Scientist: A tryptophan stands among the methionine, leucines and small residues of a helical surface on our target, the fungal N-terminal domain-containing protein from the Colletotrichum gloeosporioides species complex.

The target sequence is: MEAAAGIVGLLSFAGQLLNGLVKLNEYIQDQRESDIRTENATRETELMISTITGLRSALQSVKDSNSTCDGTPWASHIVTLHTQLERCSRDLDDWVENHKPPSGPSSKRQKVSEVLQNRRVRAVRTLESKLVSHRAQISLSIGALNMWVYLSMLEVTILGL

The starting minibinder, 67 residues long, is: SKKEKALKLIEKLMKMADDIFANADSNPEAIKKMEKSNPGDSFFDNAFLAAGDDFKELKKELEKLLS

This is the structural model for those sequences.
Amino acid sequence: MEAAAGIVGLLSFAGQLLNGLVKLNEYIQDQRESDIRTENATRETELMISTITGLRSALQSVKDSNSTCDGTPWASHIVTLHTQLERCSRDLDDWVENHKPPSGPSSKRQKVSEVLQNRRVRAVRTLESKLVSHRAQISLSIGALNMWVYLSMLEVTILGL
Amino acid sequence: SKKEKALKLIEKLMKMADDIFANADSNPEAIKKMEKSNPGDSFFDNAFLAAGDDFKELKKELEKLLS
């Protein structure tokens, strides 16, 4: 519990998730050439990128202001965040792997059937839904982290008076 | 004393933050609120949306003590 939940590890994992989100955004853009509307999925991907970027900033601030990243009273919060990011990253990796278009189709191949296009439309809608759900859960945790950091700094200030 | 009251309020608010952490992936009302959050909302304000009126009232009380 304590050893796996350090701020440094969480910062690293958040960076990995950001890289995955950037690649996902590129993948979604490539789907636009298939007449699949991607606006909502792109918006949610960009919102998630902003969310994880904000998380990294908050964590870096905690790391810089307190130098000690031990397994102290908030270690369970770090574990929760790590679990949430890992769950999100796995869902995104699974989605990309399961909805990768067949490699090598050229401009001519069959009208990739209407069935395949309908599956791709549903896949984009599923991705949008997953992104919304993960962003909401992670945002709640970021908010709680920011509350905790603010209150702990305020507590230190009051004790010093 | 104001100092002692402020510390007690901070402790209570930190416990509320702990509860949000503990239930972040299983609180459907808070999750719904976050799903509707706009791109311009700060993450700090999002925590207030999730914590609800009790948190806002306690924070206001704390701010009065520290003013």

How do they meet?

Colleague: Binder helix 1 runs past that tryptophan, W148, and the target's L151 and I158. Helix 2 covers target A136 and L140, while helices 3 and 4 reach target M147. All structures and outcomes here are computed, so each verdict rests on a prediction of the interface and not on an experiment.

Scientist: Call the best design so far the template. What does A47F do in binder helix 3?

Colleague: It makes a better predicted binder. Alanine rests on target G143 and M147, and phenylalanine also reaches A144. Small target residues probably leave room for the ring, although binder A17 and I20 lose contacts nearby. A47F enters the template.

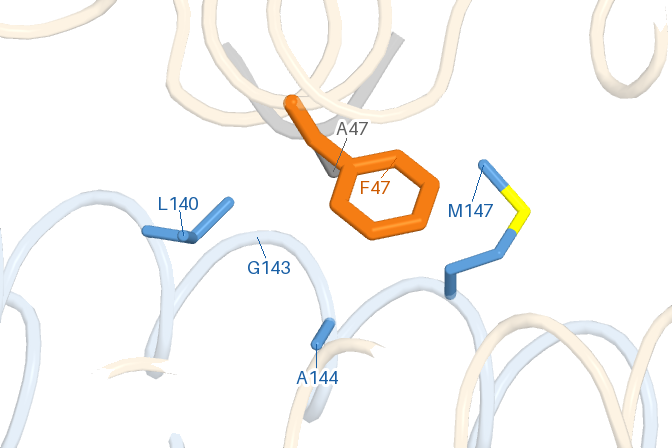
A47F with target L140, G143, A144 and M147, showing the old side chain in gray, the new in orange and target residues in blue. Only one of the repeated predictions is pictured each time, with dashes for its possible hydrogen bonds; a bond that most other predictions lack is treated as absent in the text.

Scientist: And A22L/F43L, in helices 1 and 3?

Colleague: That variant underperforms badly in silico. In the template, A22 only grazes target T80, while F43 lies against target G54, S139 and I142. The variant cannot be placed reliably, so its contacts are unknown. Losing the ring is a plausible cause, but A22L may contribute.

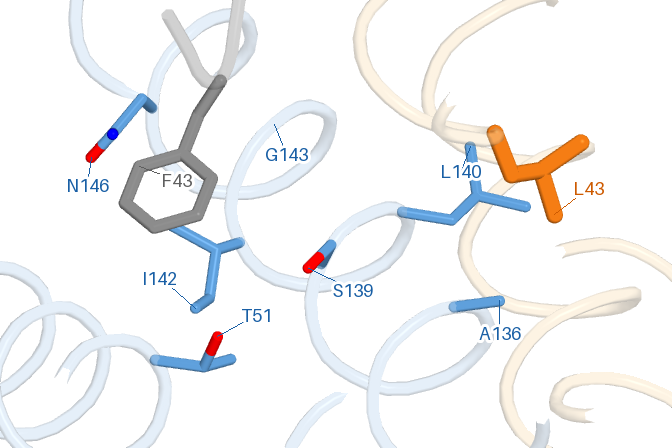
F43L, laid onto the earlier design's pose, with target T51, S139, I142 and G143.

Scientist: What about E11L in helix 1?

Colleague: The prediction is about the same. Leucine removes a negative charge near target E155 but hardly reaches that residue, and binder D18 loses its hydrogen bond to target W148. The template keeps E11.

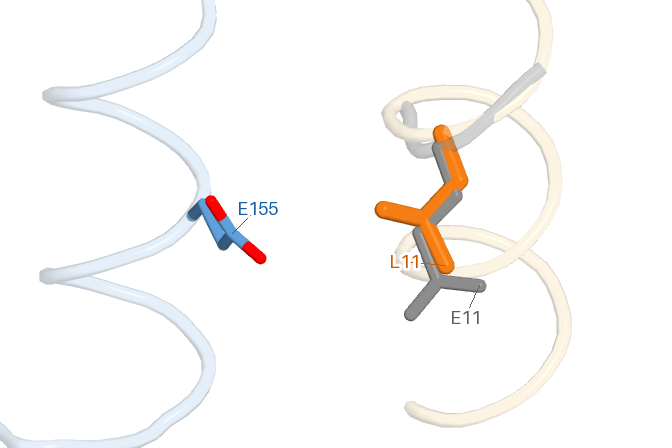
E11L with target E155.

Scientist: Further along that helix, A17V?

Colleague: It outperforms the template in silico and is kept. Alanine only brushes target A144 and W148, whereas valine settles against both and against M147. Its two extra methyl groups appear to fill a small hydrophobic gap.

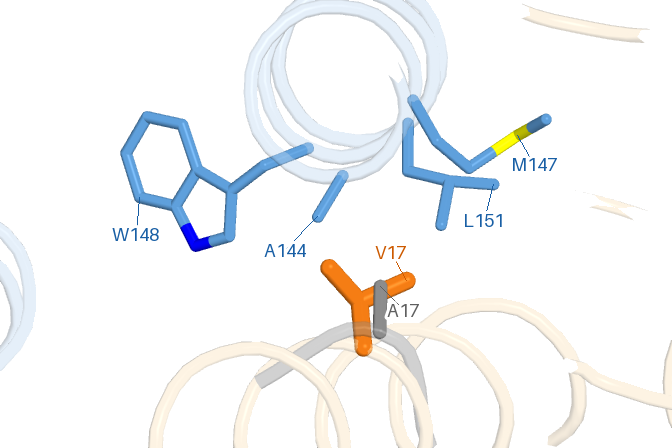
A17V with target A144, M147, W148 and L151.

Scientist: How does D25S/K59M fare, in the loop after helix 1 and in helix 4?

Colleague: It is a better predicted binder, and both substitutions carry forward. Position 25 trades a salt bridge with target R87 for hydrogen bonds to Q84 and Q137. K59 leaned on target M147 and Y150, while M59 only skims those and L151. Binder F47 also gains target L140. Neither substitution can take the credit alone.

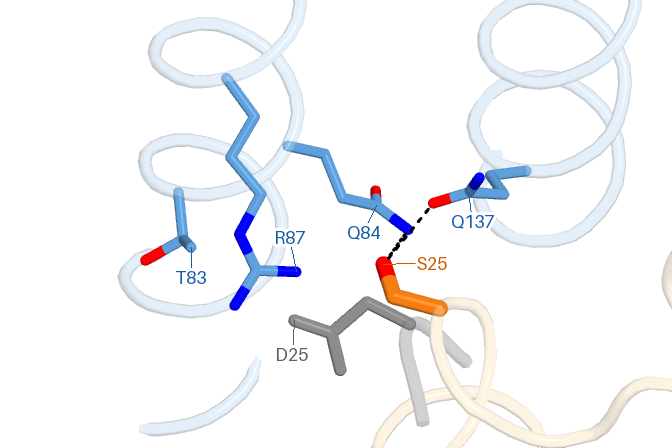
D25S with target T83, Q84, R87 and Q137.

Scientist: What of D18P/A24M, in helix 1 and the same loop?

Colleague: This is a poorer predicted binder. D18 hydrogen-bonds to target H77 and W148, and proline gives up both for contact with target P73. Position 24 touches target L140 either way. Proline can also strain a helix, but the pair does not show which substitution is responsible.

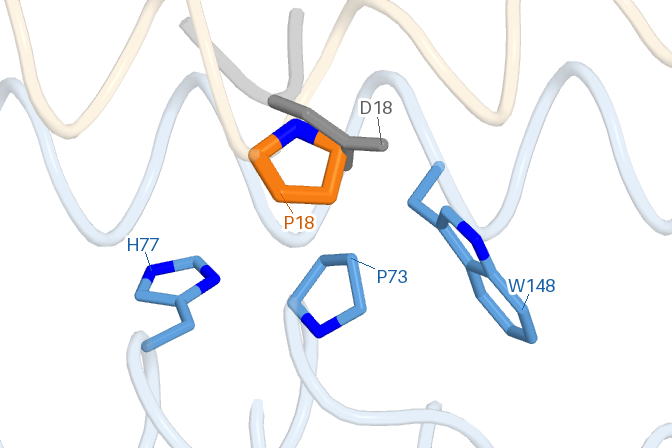
D18P with target P73, H77 and W148.

Scientist: And A24V by itself?

Colleague: It comes out level in silico and is not kept. Valine retains target L140 and adds Q137, but binder S25 loses both its hydrogen bonds. The gain and the loss may cancel.

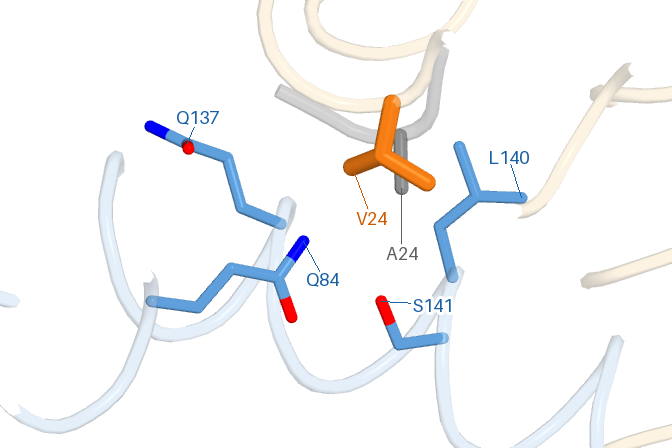
A24V with target Q84, Q137, L140 and S141.

Scientist: What happens with F21E/S25N, in helix 1 and the loop?

Colleague: There is little predicted change, so the template stays. F21 contacts target H77, T80, L81, S141, A144 and L145. Glutamate loses the two leucines but hydrogen-bonds to H77 and S141. N25 keeps the bond to target Q84 and drops the one to Q137. This partly polar patch apparently does not require an aromatic ring.

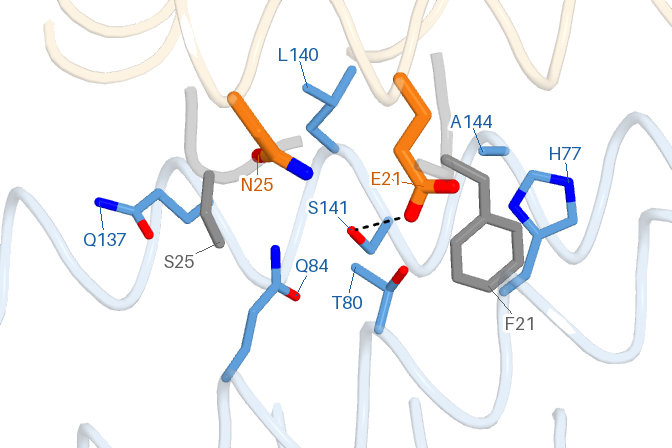
F21E/S25N with target H77, T80, Q84, Q137, S141 and A144.

Scientist: How about V17F/S25H?

Colleague: It is a far poorer predicted binder. F17 keeps target M147 and W148 but exchanges A144 for L151. H25 bonds to target R87 and Q137, where serine reached Q84 and Q137. The phenyl ring may be too large for the gap valine fills, though histidine could share the blame.

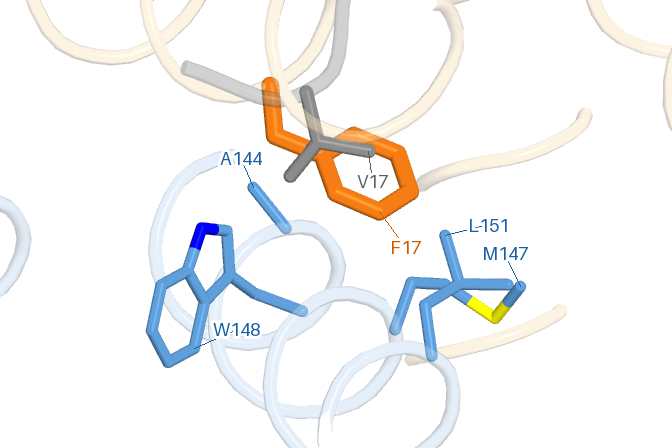
V17F with target A144, M147, W148 and L151.

Scientist: And F21R/F44M, in helices 1 and 3?

Colleague: That pair outperforms in silico and becomes the template. Arginine leaves target L81, S141, A144 and L145, stays against H77, and hydrogen-bonds to S76 and T80, whose hydroxyl groups make this a reasonable place for a polar tip. The flexible M44 keeps phenylalanine's contacts with target M147 and Y150 and adds N146. Either substitution, or both, could supply the gain.

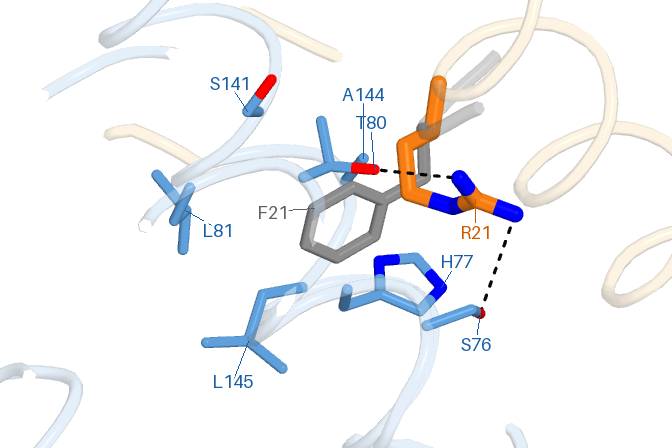
F21R with target S76, H77, T80, L81, S141, A144 and L145.

Scientist: In those same helices, what does I10V/F47V do?

Colleague: It underperforms in silico. Position 10 loses target L154 while keeping L151 and E155. Position 47 loses target L140 and A144, leaving only G143 and M147, as with the original alanine. Both side chains shrink, so reduced hydrophobic coverage is a likely explanation.

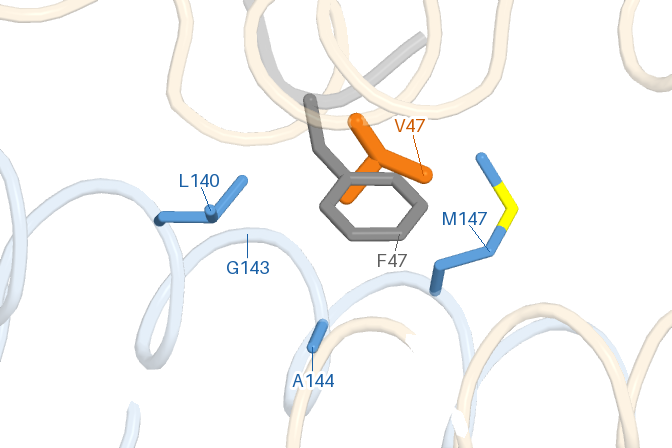
F47V with target L140, G143, A144 and M147.

Scientist: What about K3E/M14R, both in helix 1?

Colleague: It roughly ties with the template in silico and is left out. R14 preserves methionine's packing against target W148 and L151, hydrogen-bonds to S152 and forms a salt bridge with E155. E3 still touches target I158 but loses lysine's bond to the L161 backbone. New polar contacts need not bring a net gain.

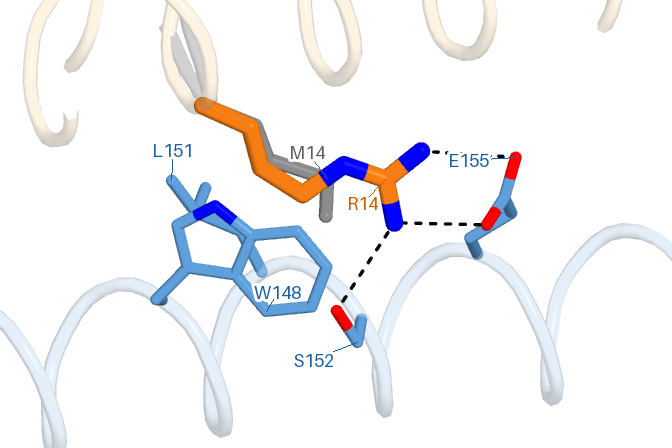
M14R with target W148, L151, S152 and E155.

Scientist: And V17M/I31V, in helices 1 and 2?

Colleague: The result is a poorer predicted binder. M17 meets the same target A144, M147 and W148, and V31 still meets target Q137, so those contacts do not explain it. Elsewhere, binder R21, E35 and M44 each lose an interaction, perhaps reflecting a subtly altered fit.

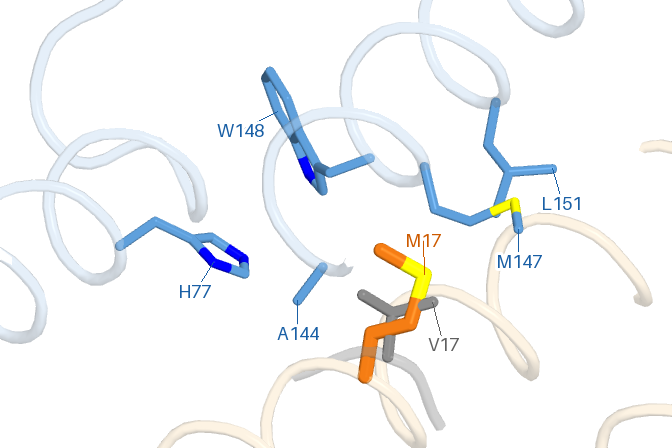
V17M with target H77, A144, M147, W148 and L151.

Scientist: What comes of A50V in helix 3?

Colleague: The prediction hardly moves, and A50 stays. Valine turns a glancing contact with target L140 into real packing, but binder I20 loses its own contact with that leucine. One may simply replace the other.

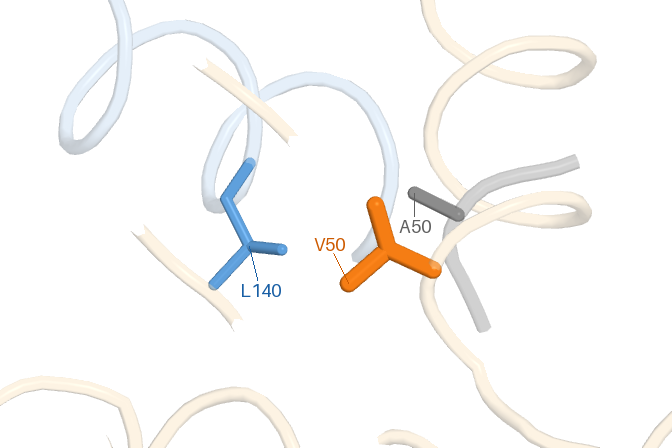
A50V with target L140.

Scientist: Back in helix 1, R21Y?

Colleague: Tyrosine underperforms arginine in silico. It bonds to the backbone of target H77 and lies against H77, T80, S141 and A144, but the hydrogen bonds to S76 and T80 disappear. Binder M44 also loses target Y150. This single substitution suggests that arginine's polar reach suits the template better than tyrosine's ring.

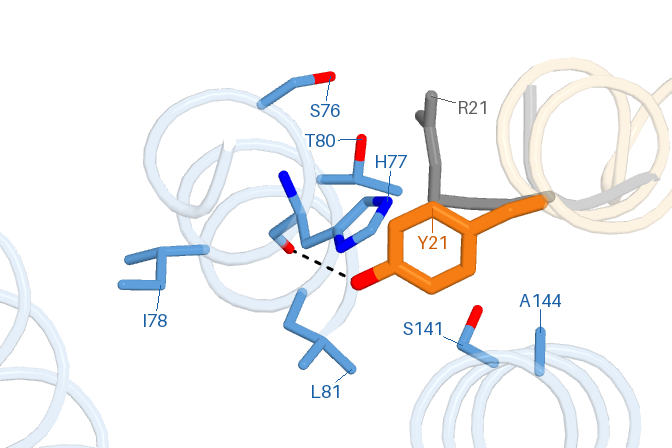
R21Y with target S76, H77, T80, S141 and A144.

Scientist: How does D18P/E35K do, in helices 1 and 2?

Colleague: It is comparable as a predicted binder and is not adopted. Proline again loses the bonds to target H77 and W148. K35 keeps target V132 and the backbone hydrogen bond to R135, but loses A136. Binder R21 gains target L140, S141 and A144, which may compensate. So D18 is not indispensable in every setting.

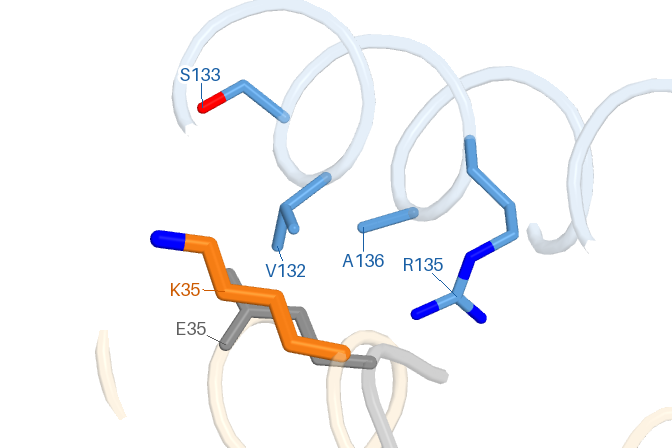
E35K with target V132, S133, R135 and A136.

Scientist: And L62K in helix 4?

Colleague: It underperforms by a wide margin in silico. Leucine only just reaches target L151 and L154, and lysine makes no consistent target contact. The binder shifts, with its L7 losing target E155 and its V17 losing target W148. L62 may support the binder's own helical packing, where a charge would be disruptive.

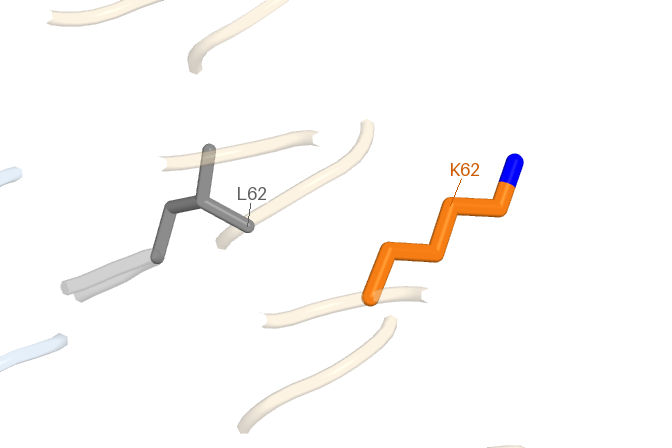
L62K, with the old binder laid onto the new pose and no target residue close enough to draw.

Scientist: What does K3L/D18L do in helix 1?

Colleague: It gives a poorer predicted binder. L3 keeps target I158 but cannot donate lysine's hydrogen bond to the L161 backbone. L18 rests against target P73, H77 and W148 in place of aspartate's hydrogen bonds to the latter two. Hydrophobic contact apparently fails to make up for the combined polar losses.

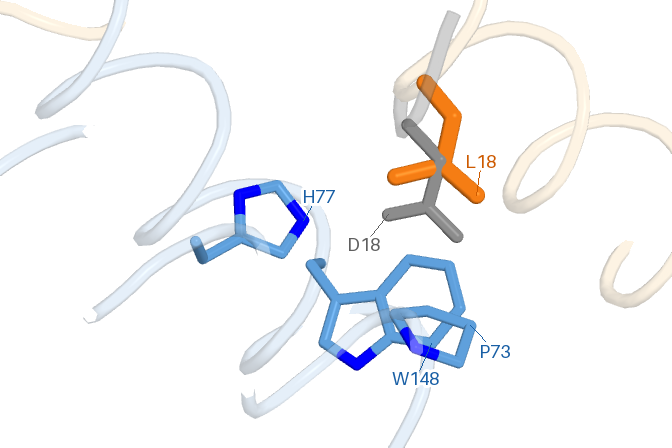
D18L with target P73, H77 and W148.

Scientist: Which design is best overall?

Colleague: The template carrying A17V/F21R/D25S/F44M/A47F/K59M. It is a far better predicted binder than the start, and its interface is modelled with confidence.

Its sequence is: SKKEKALKLIEKLMKMVDDIRANASSNPEAIKKMEKSNPGDSFMDNFFLAAGDDFKELMKELEKLLS

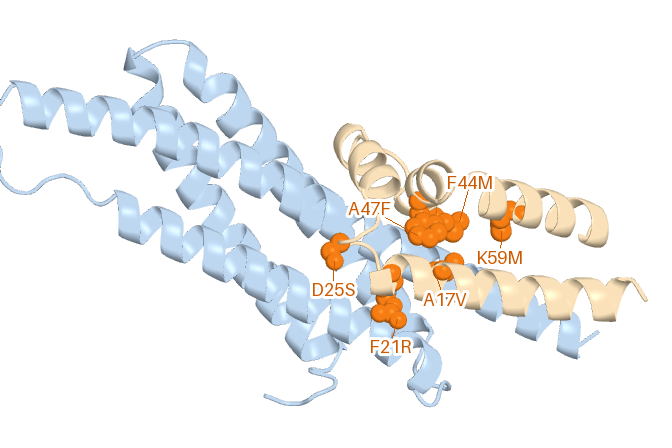
The final complex, with the target pale blue, the binder pale orange and side chains that differ from the start as orange spheres.

Scientist: So what does this target want from a binder?

Colleague: The predictions favor hydrophobic side chains sized to the surface from target L140 to W148. The clearest gains are an aromatic ring at binder position 47, over target G143 and A144, and a compact valine at 17, beside W148. Binder L7, I10, M14, M34, F43 and M44 extend that packing, though none is tested alone.

Around it, they favor hydrogen-bonding side chains: binder R21 at target S76 and T80 and, less certainly, binder D18 at target H77 and W148 and binder K3 at the target's end. Binder S25 and M59 are supported only as a pair.

They disfavor tyrosine at binder position 21 and, strongly, lysine at 62, despite its slight contact with the target. Paired substitutions also caution against enlarging V17, shrinking I10, F43 or F47, and turning both K3 and D18 into leucine. Extra hydrophobic bulk at 11, 24 or 50 brings no predicted benefit.